Designing an antibody against the GntR repressor

The surface this binder comes to cover is mostly helical, with charged side chains scattered among small nonpolar ones. It belongs to the probable D-xylose utilization operon transcriptional repressor (gntR) of Paenarthrobacter nicotinovorans. Every structure, gain, loss and tie described here is computed rather than measured.

Target sequence: MDATSKRLTRTTVASQVRDFIVMEIAQGRLPLGAPVREMEIAAQLGTSQTPVREAFRELAALGLLESRIHVGTRVRQLAEKDLVEAVPIRSALEGIAGRLAANNYHKHAEEVRGSFEAMKEVAEGGDRRVFAAASTTFHRSVVRAAENASLLRAWNALGIEVMTILAMASSDIPLDDAAESHRPIVDALEAGDPELAEHALTHHVAAYLPATAHSNGGVDAAVQAS

Starting antibody Fv: VH: EVQLVESGGGLVQPGGSLKLSCAASGFTFSGYAMNWVRQAPGKGLEWVARIRSKANSYATYYADSVKDRFTISRDDSKNTAYLQMNNLKTEDTAVYYCARNPYKYLSHFDYWGQGTLVTVSS VL: QTVVTQEPSLTVSPGGTVTLTCGSSTGAVTEGHYPNWVQQKPGQAPRGLIGDTYNKHSGTPARFSGSLLGGKAALTLSGVQPEDEAEYYCLLYYGGAWVFGGGTKLTVL

Residues are numbered sequentially along each chain. Each candidate is compared with the parent sequence, meaning the best design so far.

The starting antibody has no reliable pose, so its contacts are unknown. How does heavy-chain R52Y with light-chain T26H+E31R change predicted affinity? It probably leaves it just as poor. These CDR-H2 and CDR-L1 swaps yield no trustworthy interface to interpret, and the parent sequence stays.

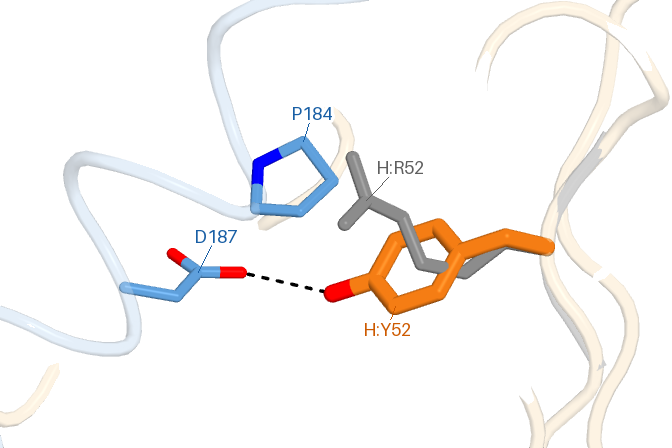
Heavy-chain R52Y is overlaid near target P184 and D187, with the old side chain gray, the new one orange and target residues blue. The close-ups each come from a single predicted structure, whose polar contacts are dashed; the text counts only contacts that most of the models share.

Again with no known contacts to go on, is light-chain E31D+G32S+H33Y+D52S a stronger binder than the parent sequence? Yes, it is predicted to be far stronger, and it becomes the parent. In CDR-L1, light-chain D31 forms salt bridges with target R140 and R144 and a hydrogen bond with T137. Light-chain S32 hydrogen-bonds to target E111 and R144, while light-chain Y33 rests against that same glutamate. Light-chain S52 makes no lasting contact. Matching a patch of mixed charge plausibly anchors the loop, though no single swap can take the credit.

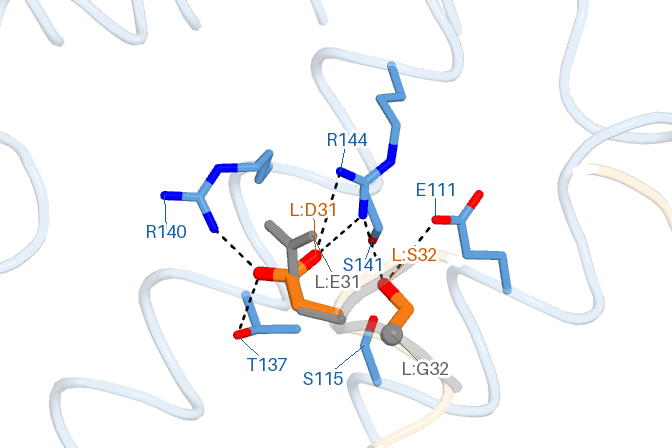
Light-chain E31D+G32S is overlaid near target E111, T137, R140 and R144.

In CDR-H3, heavy-chain N101 grazes target E121, and heavy-chain Y105 hydrogen-bonds to target Q27 and leans on V130. Heavy-chain L106 covers target A118, E121 and V122, while heavy-chain S107 has no regular partner. Say we engineer heavy-chain N101I+Y105D+L106F+S107L: gain, loss or no real change? A large predicted gain, and all four swaps carry forward. Heavy-chain F106 lies against target M23 and Q27, and heavy-chain L107 takes over target A118 and V122. Heavy-chain I101 and D105 make little or no contact. The likely benefit is that two hydrophobic side chains now cover separate patches.

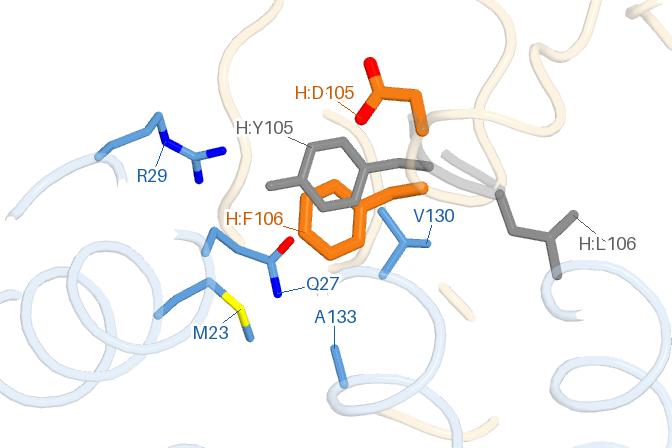
Heavy-chain Y105D+L106F is overlaid near target M23, Q27 and V130.

Heavy-chain G31, in CDR-H1, does not engage the target. How does G31N change predicted affinity? It probably leaves it unchanged, so the parent stays. The asparagine only brushes target E124, apparently too lightly to matter.

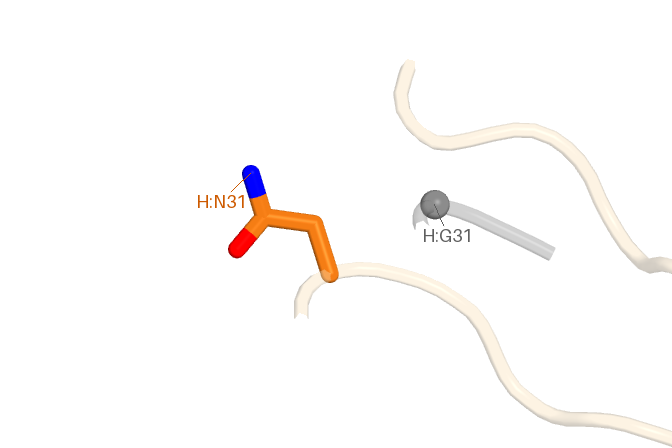
Heavy-chain G31N is shown with no target residue close enough to draw.

Neither heavy-chain I101 nor light-chain S52, in CDR-L2, keeps hold of the target. Is heavy-chain I101V with light-chain S52H a stronger binder? No, it is modelled as equivalent and set aside. The valine stays out of contact, while the histidine meets target A133 and hydrogen-bonds to T137. Light-chain Y34 loses target T137 and hydrogen bonds to target E110 disappear, which may offset the additions.

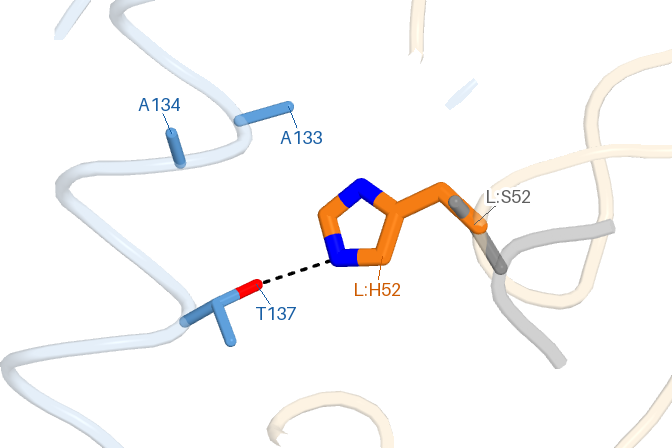
Light-chain S52H is shown with target A133, A134 and T137.

Heavy-chain H108, in CDR-H3, has no consistent target partner. Say we engineer H108Y: gain, loss or no real change? A predicted loss, so histidine stays. The tyrosine finds no partner either, and local contacts do not explain the result. A salt bridge from heavy-chain R52 to target E117 disappears, suggesting an indirect effect.

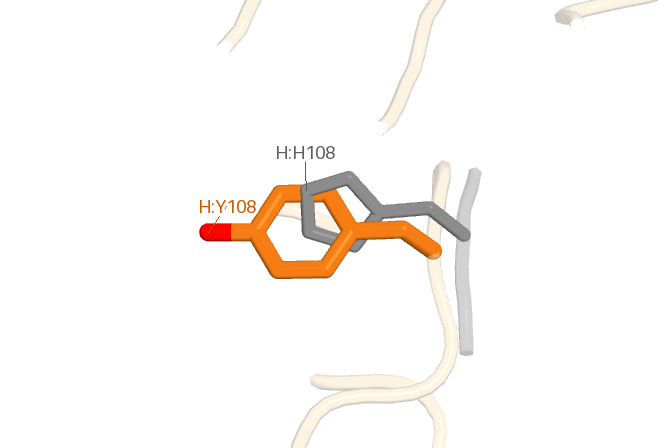
Heavy-chain H108Y is shown with no target residue in drawing range.

In CDR-H2, heavy-chain K54 and S57 make no lasting contact and A55 skims target E124. Light-chain D31 holds target T137, R140 and R144. How does heavy-chain K54T+A55K+S57D with light-chain D31E change predicted affinity? It probably raises it slightly, and this candidate becomes the parent. The longer glutamate keeps both salt bridges but gives up the hydrogen bond to target T137. The heavy-chain swaps add no contacts, so the source of the small gain is unclear.

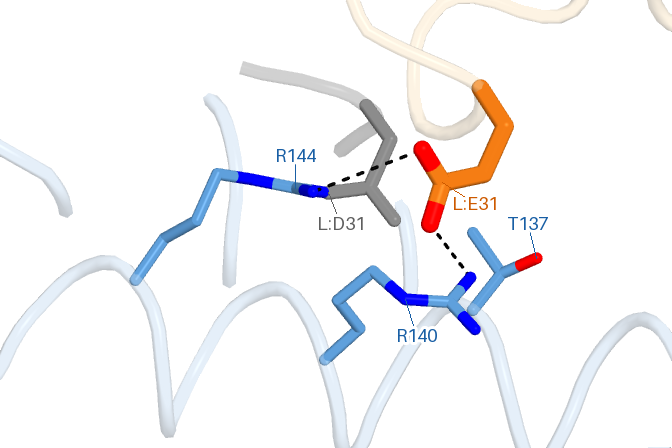
Light-chain D31E is shown with target T137, R140 and R144.

Light-chain N55, in CDR-L2, has no stable target contact in this parent. Is N55D a stronger binder? No, it is predicted to be weaker and is dropped. The aspartate just reaches target M23, and light-chain Y34 loses target T137. An unpaired charge beside a nonpolar side chain may be the cost.

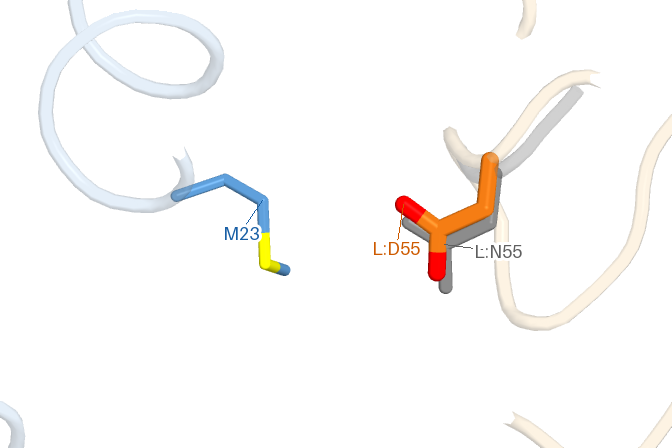
Light-chain N55D is overlaid near target M23.

Light-chain S52 and K56, both in CDR-L2, lack regular target partners. Say we engineer S52H+K56R: gain, loss or no real change? No real change is predicted, and the parent stays. The histidine again hydrogen-bonds to target T137 as light-chain Y34 lets go of it, perhaps an even trade. The arginine merely skims target F20, Q44 and L45.

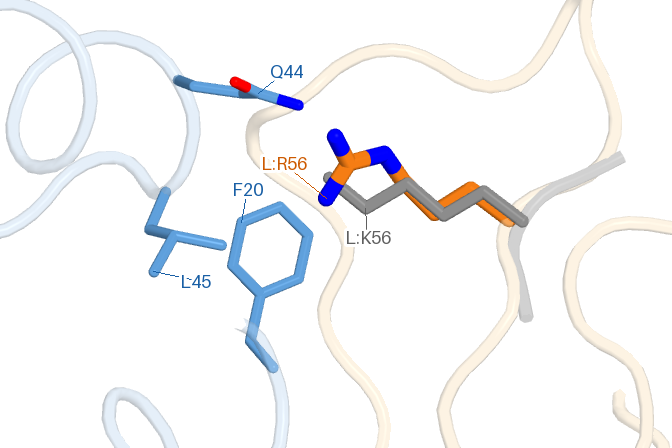
Light-chain K56R is overlaid near target F20, Q44 and L45.

How does light-chain K56R alone, replacing that unengaged lysine, change predicted affinity? It probably leaves it unchanged, and the swap is not kept. The arginine grazes target F20 and Q44. The pose shifts, and heavy-chain D57 pairs with target R183, but CDR-H2 also loses contacts, apparently leaving no net benefit.

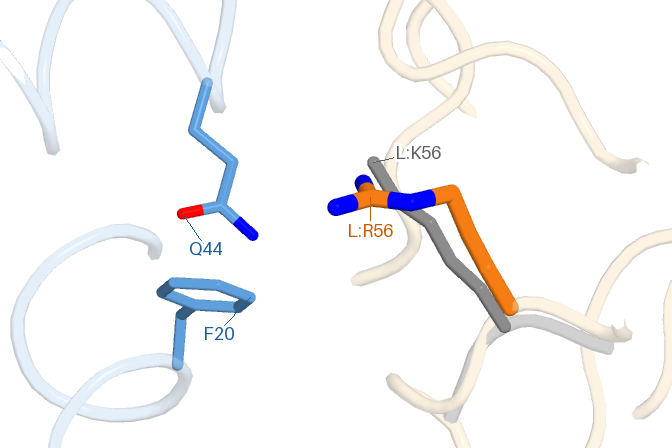
Light-chain K56R is overlaid near target F20 and Q44.

Heavy-chain G31 and light-chain K56 both remain unengaged in the parent. Does combining heavy-chain G31N with light-chain K56R give a stronger binder? No, it is computed to be equivalent, and the parent stays. The arginine settles against target Q44, seemingly to little effect, and the asparagine finds no partner.

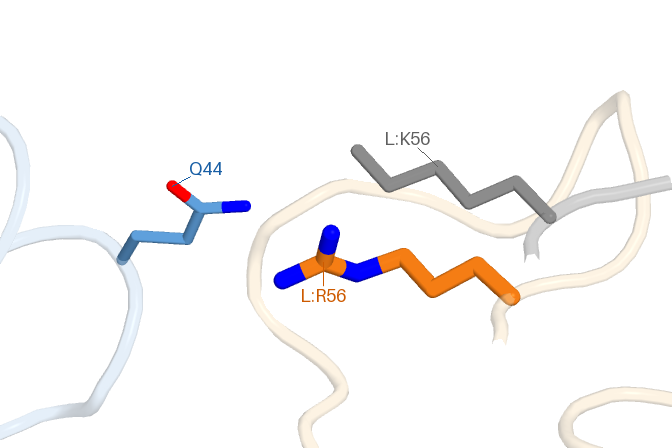
Light-chain K56R is shown with target Q44.

Say we engineer heavy-chain G31N with light-chain S52H, again replacing residues without lasting contacts. Gain, loss or no real change? A slight predicted gain, and both carry forward. The histidine meets target A133 and hydrogen-bonds to T137, which light-chain Y34 again releases. Light-chain Y33 gains contact with target E110, and the asparagine remains free. Both swaps also appear in neutral candidates, so neither is a dependable improvement by itself.

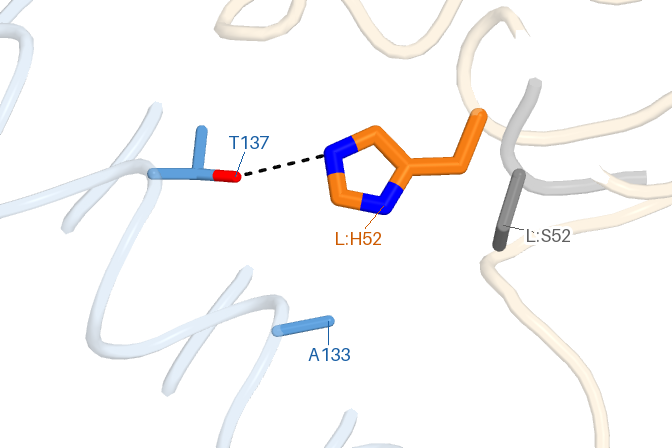
Light-chain S52H is shown with target A133 and T137.

Light-chain T30 hydrogen-bonds to target E111 and R144, and light-chain E31 forms salt bridges with target R140 and R144. How does T30Y+E31T change predicted affinity? It probably lowers it sharply, so the parent stays. The tyrosine lies against target R144 without those hydrogen bonds, and the new threonine only brushes target T137 and R140. Heavy-chain R52 also loses its salt bridge to target E124. Dismantling the CDR-L1 polar network is the likely cause, though the two swaps cannot be separated.

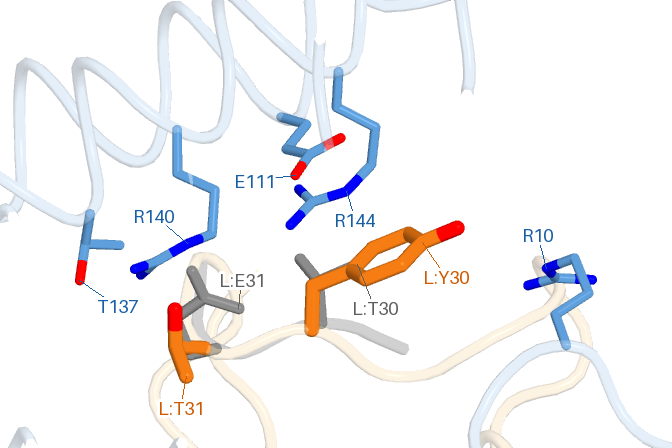
Light-chain T30Y+E31T is shown with target E111, T137, R140 and R144.

Light-chain Y93, in CDR-L3, rests on target A118 and E121 and hydrogen-bonds to the latter. Is Y93K a stronger binder? No, it is predicted to be equivalent, and tyrosine stays. The lysine forms a salt bridge with target E121, which plausibly compensates for the lost ring contacts.

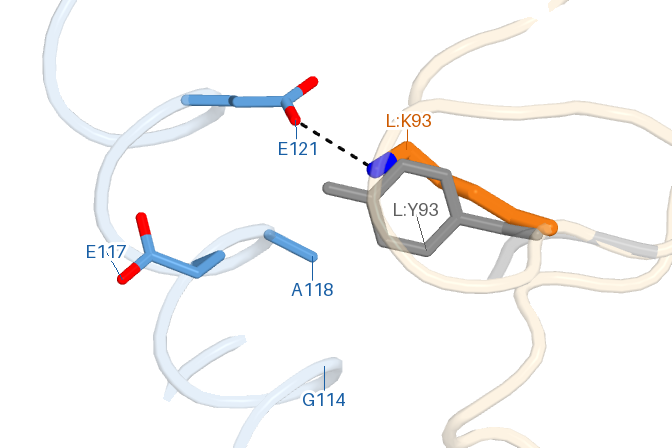
Light-chain Y93K is shown with target G114, E117, A118 and E121.

The best design overall carries heavy-chain G31N+K54T+A55K+S57D+N101I+Y105D+L106F+S107L and light-chain G32S+H33Y+D52H, with light-chain position 31 back at glutamate. It is predicted to bind far better than the start, through a confidently modelled interface.

Final sequence: VH: EVQLVESGGGLVQPGGSLKLSCAASGFTFSNYAMNWVRQAPGKGLEWVARIRSTKNDYATYYADSVKDRFTISRDDSKNTAYLQMNNLKTEDTAVYYCARIPYKDFLHFDYWGQGTLVTVSS VL: QTVVTQEPSLTVSPGGTVTLTCGSSTGAVTESYYPNWVQQKPGQAPRGLIGHTYNKHSGTPARFSGSLLGGKAALTLSGVQPEDEAEYYCLLYYGGAWVFGGGTKLTVL

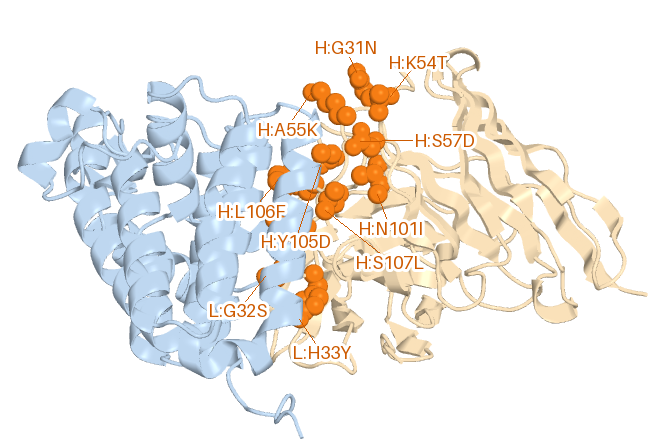
The whole final complex shows the target in pale blue and the binder in pale orange, with side chains that differ from the start as orange spheres.

The predictions favor an acid at light-chain 31 facing target R140 and R144, flanked by small hydroxyl side chains at light-chain 30 and 32 and a tyrosine at 33, which engage target E111 and its neighbors. The acid alone seems insufficient, since the starting antibody already has it. They also favor hydrophobic residues at heavy-chain 106 and 107, which end up covering target Q27, V130, A118 and V122.

Target E121 and E124 are met by positive charges and hydrogen-bond donors, including heavy-chain R50, R52 and Y103 and either tyrosine or lysine at light-chain 93. Extra contacts from light-chain 52 and 56 bring little or no expected benefit. The predictions argue against aspartate at light-chain 55, tyrosine at heavy-chain 108 and, above all, stripping CDR-L1 of its salt bridges and hydrogen bonds.